User: How does a binder cover a greasy patch on two helical stretches when charged side chains line its edges? That is the problem at this site on a DUF2934 domain-containing protein from Bradyrhizobium.

Target: MDYLPELHRLEHQLDLAHRAMQRITDRETVQRLQAFAHEIGDRLRRLQAAAREEEIRRRAYDLWQTAGRPEGRDLDFWLSAEREFRRVDSYKPTRSSVDVE

Starting binder: SESSIEKLADKILDAIEDDDTTREELIRLFRRLIREIKRIIKEEGEDEEEIEELDKLEKEIENFSKEEIKVHLVFLLALLILELHRRRRRRR

Advisor: It has to bury the target's Leu16, Ala20, Leu33 and Phe36 while accommodating Arg19, Arg23 and Glu39. The starting design, our initial baseline, approaches with helices 1 and 4. All structures and effects on binding here are a prediction model's judgments, not measurements.

User: What does H85Q, in helix 4, do in the first round?

Advisor: It is a predicted loss. Binder His85 rests against the target's Phe36 and Glu39 and hydrogen-bonds to the latter, whereas the variant cannot be placed reliably. Glutamine can also hydrogen-bond, so the ring's shape may matter.

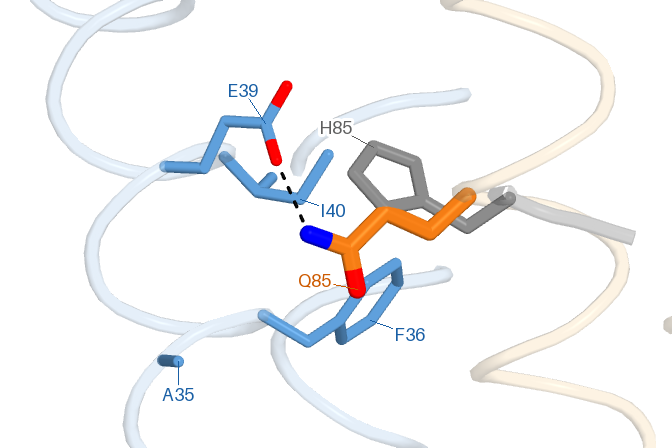
H85Q beside target Phe36 and Glu39, with the old side chain gray, the new one orange and target residues blue. In every panel, a dashed line is a polar contact in that particular model; only those that persist from model to model count as bonds in the text.

User: And K70Y with L82Y, in the same helix?

Advisor: That variant is predicted to bind more weakly. Binder Lys70 has no steady partner, while Leu82 lies against target Arg32 and Leu33. Tyrosine might crowd that spot, but the new arrangement is uncertain and either substitution could be responsible.

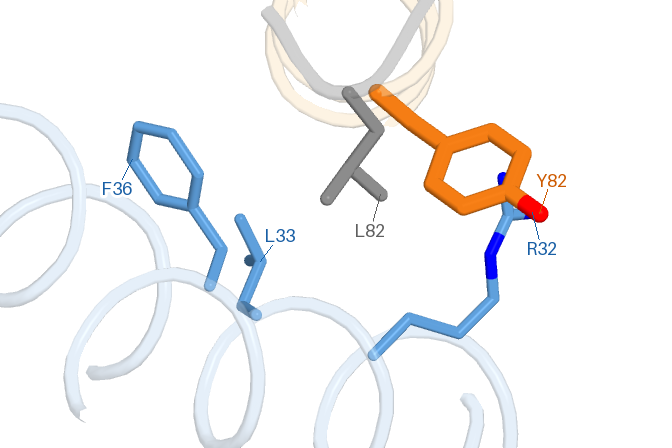
L82Y laid onto the baseline pose, near target Arg32, Leu33 and Phe36.

User: What about D10E, L13V, R89Q and R92Q together?

Advisor: The set is predicted to be harmful. In the baseline, binder Asp10 hydrogen-bonds to target His12 and pairs with Arg19, Leu13 touches target Leu16 and Arg19, and Arg89 pairs with target Glu39. Disturbing these may outweigh any relief of repulsion between binder Arg92 and target Arg43.

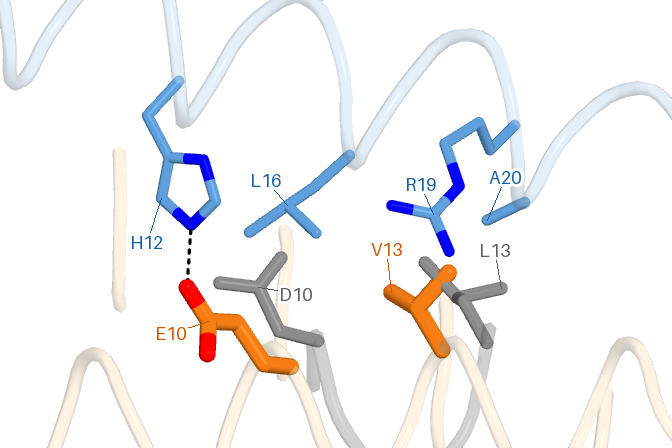
L13V and D10E with target His12, Leu16, Arg19 and Ala20.

User: How does H85L fare?

Advisor: By the model, it is less likely to bind. Leucine could suit target Phe36 but cannot hydrogen-bond to Glu39, and no dependable pose emerges. Taken with glutamine, this suggests histidine serves by combining a flat ring with polarity.

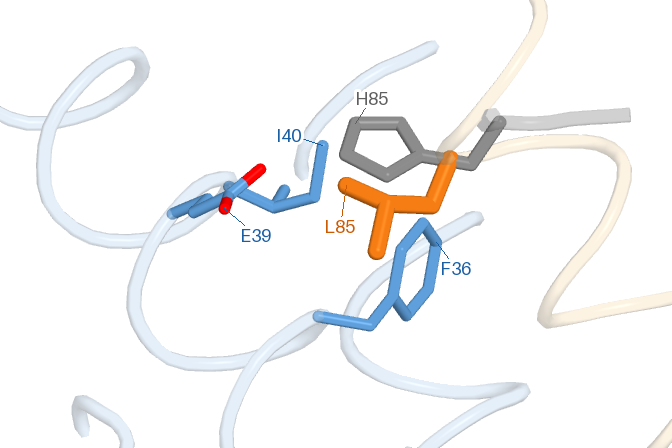
H85L with target Phe36, Glu39 and Ile40.

User: What comes of S3E, R32K, E68R and A78G?

Advisor: A predicted loss. Of these binder positions, only Ala78 steadily touches the target, at Leu33. Glycine removes that methyl group, but with four substitutions and no trustworthy pose, the cause stays open.

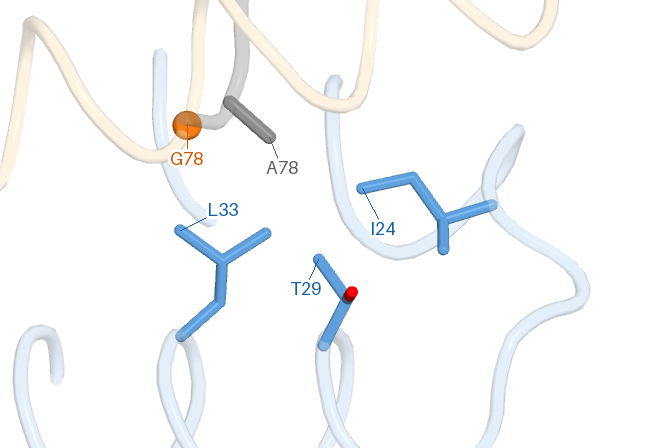
A78G near target Ile24, Thr29 and Leu33.

User: Suppose H85Q is paired with R92Q?

Advisor: Weaker binding is predicted. Neutralizing the binder's terminal Arg92 should ease repulsion from target Arg43, but apparently does not make up for replacing His85 beside target Phe36 and Glu39.

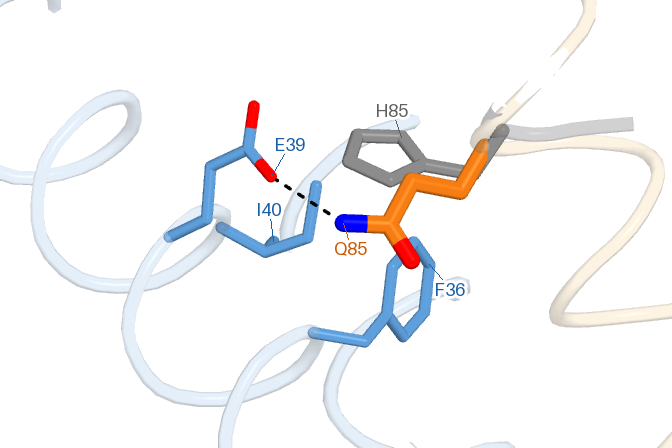
H85Q with target Phe36, Glu39 and Ile40.

User: And E6Q with A9P, in helix 1?

Advisor: The model finds this pair less likely to bind. Binder Glu6 and Ala9 both lean on target Leu16, and Glu6 hydrogen-bonds to target Gln13. Proline may distort the helix, though its effect is not isolated and the variant's placement is unclear.

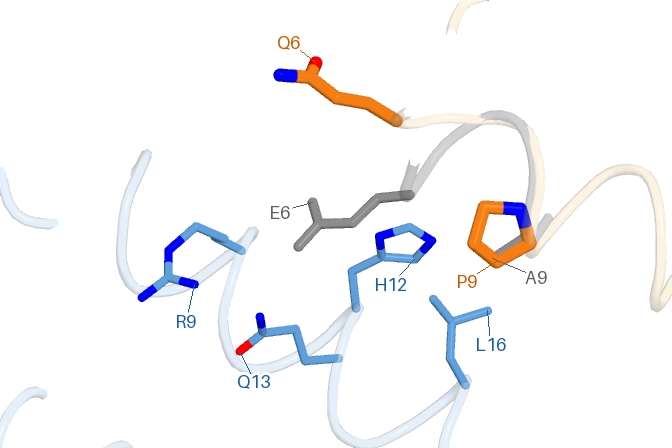
E6Q and A9P near target His12, Gln13 and Leu16.

User: What does R89K do, near the end of helix 4?

Advisor: It brings a predicted gain and joins the baseline. Lysine keeps arginine's salt bridge to target Glu39, while binder His85 loses its close packing with that glutamate. These contacts do not explain the improvement.

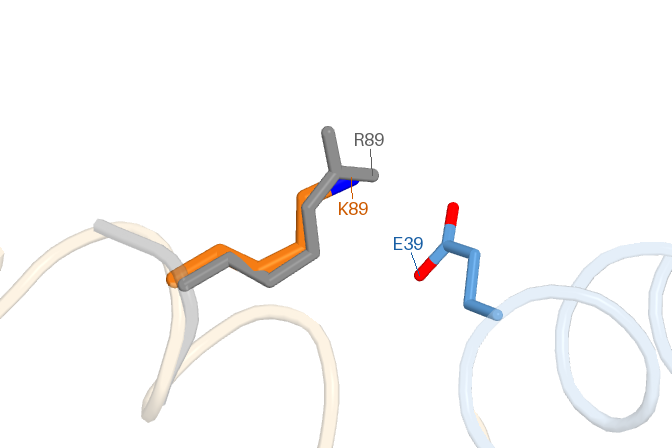
R89K beside target Glu39.

User: How about I81L?

Advisor: It is predicted to be harmless, with no real gain, so the baseline keeps isoleucine. Binder Ile81 meets target Phe36, whereas leucine meets target Leu16. One hydrophobic contact seems to stand in for another.

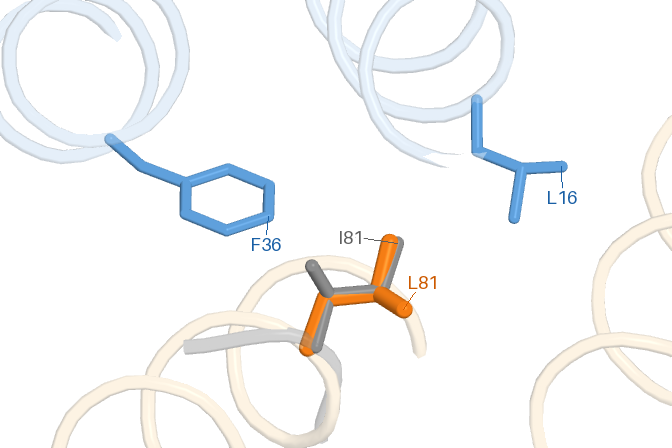
I81L with target Leu16 and Phe36.

User: What happens in a round with L13R and D14G?

Advisor: There is a large predicted loss. Binder Leu13 nestles against target Leu16 and Arg19, and Asp14 forms a salt bridge with that arginine. The variant has no convincing pose, plausibly because it brings positive charge toward Arg19 while removing an acidic partner.

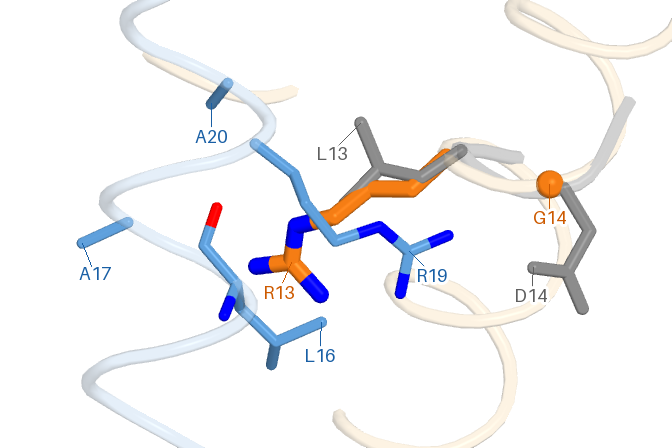
L13R and D14G laid onto the baseline pose, near target Leu16, Arg19 and Ala20.

User: And E6S with A9F?

Advisor: Binding is predicted to be much weaker. In this baseline, binder Glu6 only grazes the target, while Ala9 sits against target Leu16. Phenylalanine may be too bulky there, although serine could contribute and the new geometry is unresolved.

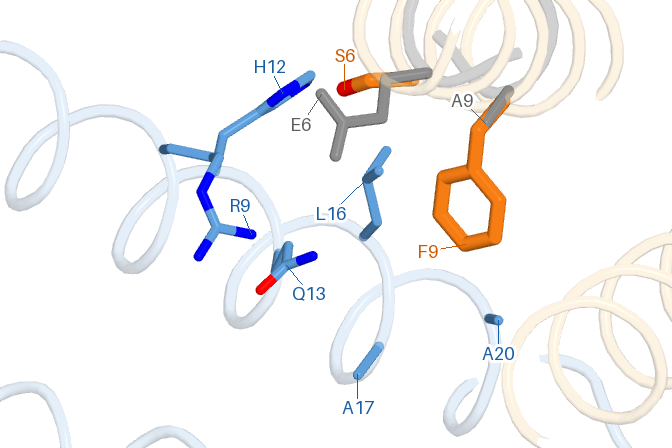
E6S and A9F laid onto the baseline pose, near target His12, Gln13 and Leu16.

User: What do V71T and V74A do in helix 4?

Advisor: The design is predicted to bind far more tightly, and both enter the baseline. Binder Val74 presses against target Ala20, Arg23 and Ile24, which alanine only brushes. Thr71 skims Arg23, where Val71 has no steady contact. Elsewhere, binder Leu13 reaches target Ala20, Glu67 gains a salt bridge to target Arg23, and Lys70 settles against that arginine. A smaller residue 74 may let the helices seat better, but the credit belongs to the pair.

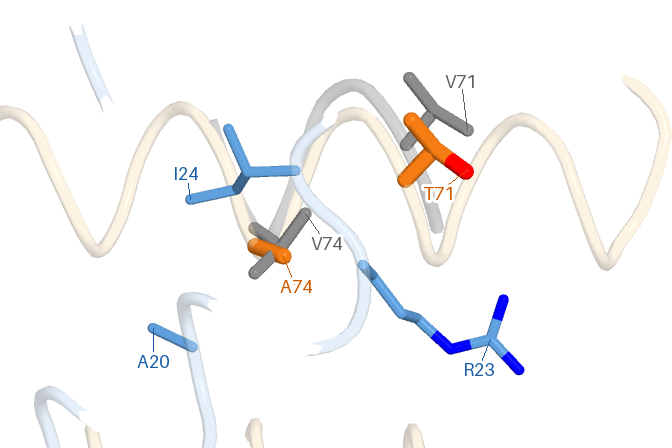
V74A and V71T with target Ala20, Arg23 and Ile24.

User: What about E46G, F64M, A78G and L79Q?

Advisor: Together they are predicted to be helpful, and all are carried forward. Binder loop positions 46 and 64 have no steady target contact before or after. Leu79 scarcely reaches target Arg32, but Gln79 hydrogen-bonds to target Thr29. Gly78 loosens alanine's contact with target Leu33, which binder Ile81 now meets. The hydrogen bond is a plausible contributor. A78G appears in both a losing and a winning set, so its own effect is unknown.

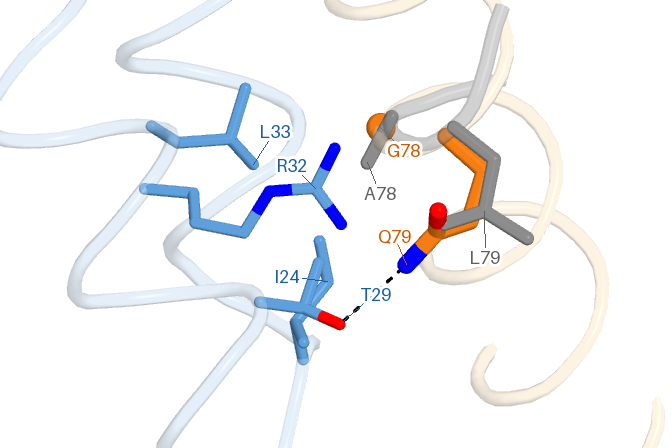
A78G and L79Q near target Thr29, Arg32 and Leu33.

User: How do E17K and F75L fare?

Advisor: They make binding far less likely, by the model. Binder Glu17 has a salt bridge to target Arg19, while lysine, sharing arginine's charge, finds no steady partner. Binder Phe75 covers target Asp26 and Thr29, but leucine keeps only Thr29, and the hydrogen bond from Gln79 disappears. Either substitution, or both, could drive the loss.

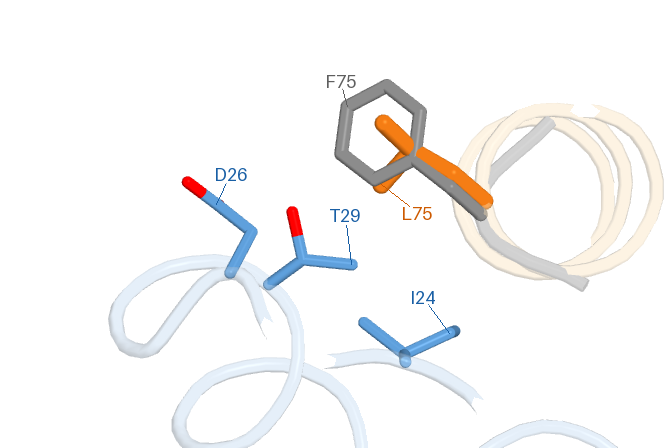
F75L with target Ile24, Asp26 and Thr29.

User: And A74I alone?

Advisor: It is predicted to be very harmful. Binder Ala74 now fits against target Arg23, and with isoleucine the model cannot settle on a placement. Together with the valine-to-alanine round, this suggests there is little room for a branched side chain.

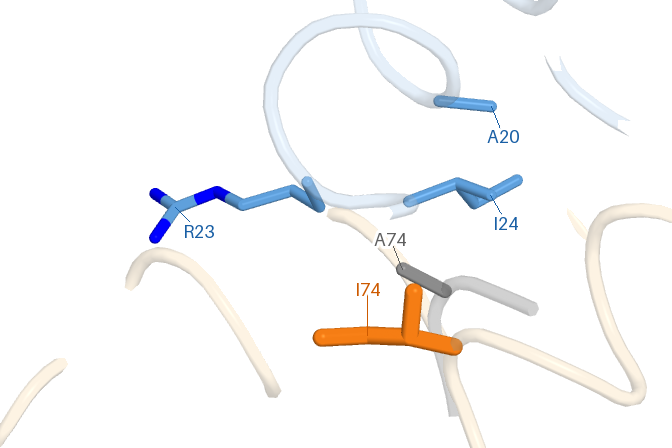
A74I beside target Ala20, Arg23 and Ile24.

User: What follows from E6K, D10P, I81V and H85A?

Advisor: A large predicted loss, leaving the baseline as it is. Binder Glu6 touches target Leu16, Asp10 hydrogen-bonds to target His12, Ile81 spans target Leu16, Leu33 and Phe36, and His85 engages target Phe36 and Glu39. Proline may disrupt helix 1 while smaller side chains thin helix 4's packing, but without a reliable pose or separate variants, the blame cannot be divided.

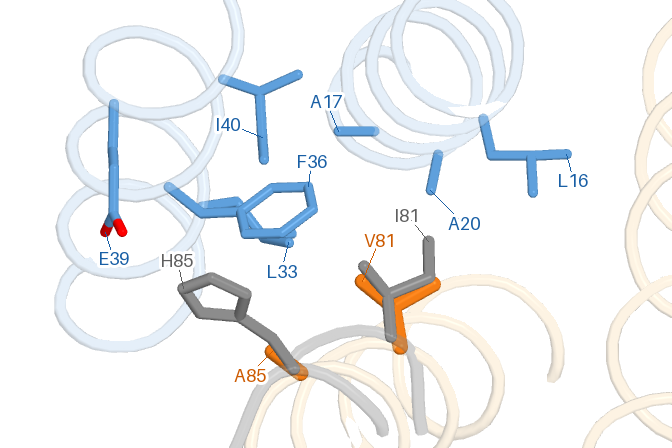
I81V and H85A laid onto the baseline pose, near target Leu16, Leu33, Phe36 and Glu39.

User: Which design comes out best overall?

Advisor: The one carrying E46G, F64M, V71T, V74A, A78G, L79Q and R89K. It is predicted to bind far more tightly than the start, with moderate confidence in its interface.

Final binder: SESSIEKLADKILDAIEDDDTTREELIRLFRRLIREIKRIIKEEGGDEEEIEELDKLEKEIENMSKEEIKTHLAFLLGQLILELHRRRKRRR

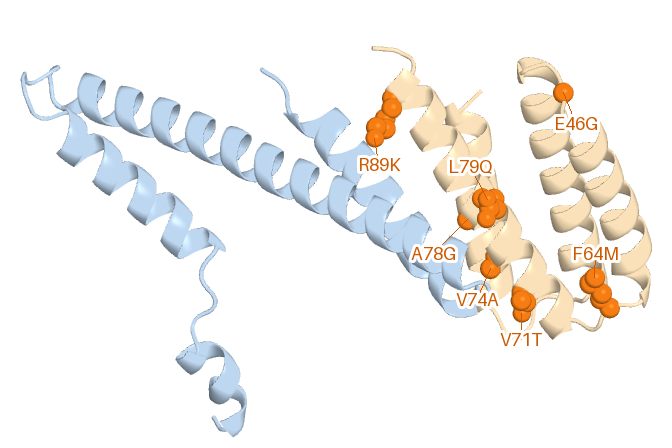
The final complex, with the target pale blue, the binder pale orange and side chains that differ from the start as orange spheres.

User: So what does this target want from a binder?

Advisor: The predictions favor a hydrophobic center with matched polar edges. Binder Ala9, Leu13, Ile81 and Leu82 cover the target's nonpolar patch, and leucine appears tolerated at 81. Around them, acidic Asp14 and Glu17 pair with target Arg19, Glu67 pairs with target Arg23, and Asp10 hydrogen-bonds to target His12.

Along helix 4, the model favors a small alanine at 74, histidine at 85 facing target Phe36 and Glu39, and lysine over arginine at 89. Aromatic Phe75 and polar Gln79 seem to suit the area around target Thr29, though that evidence comes from combined substitutions.

The clearest things to avoid are bulk at 74 and glutamine or leucine at 85. Less directly, the predictions argue against proline in helix 1, a large residue at 9, and positive charge facing target Arg19.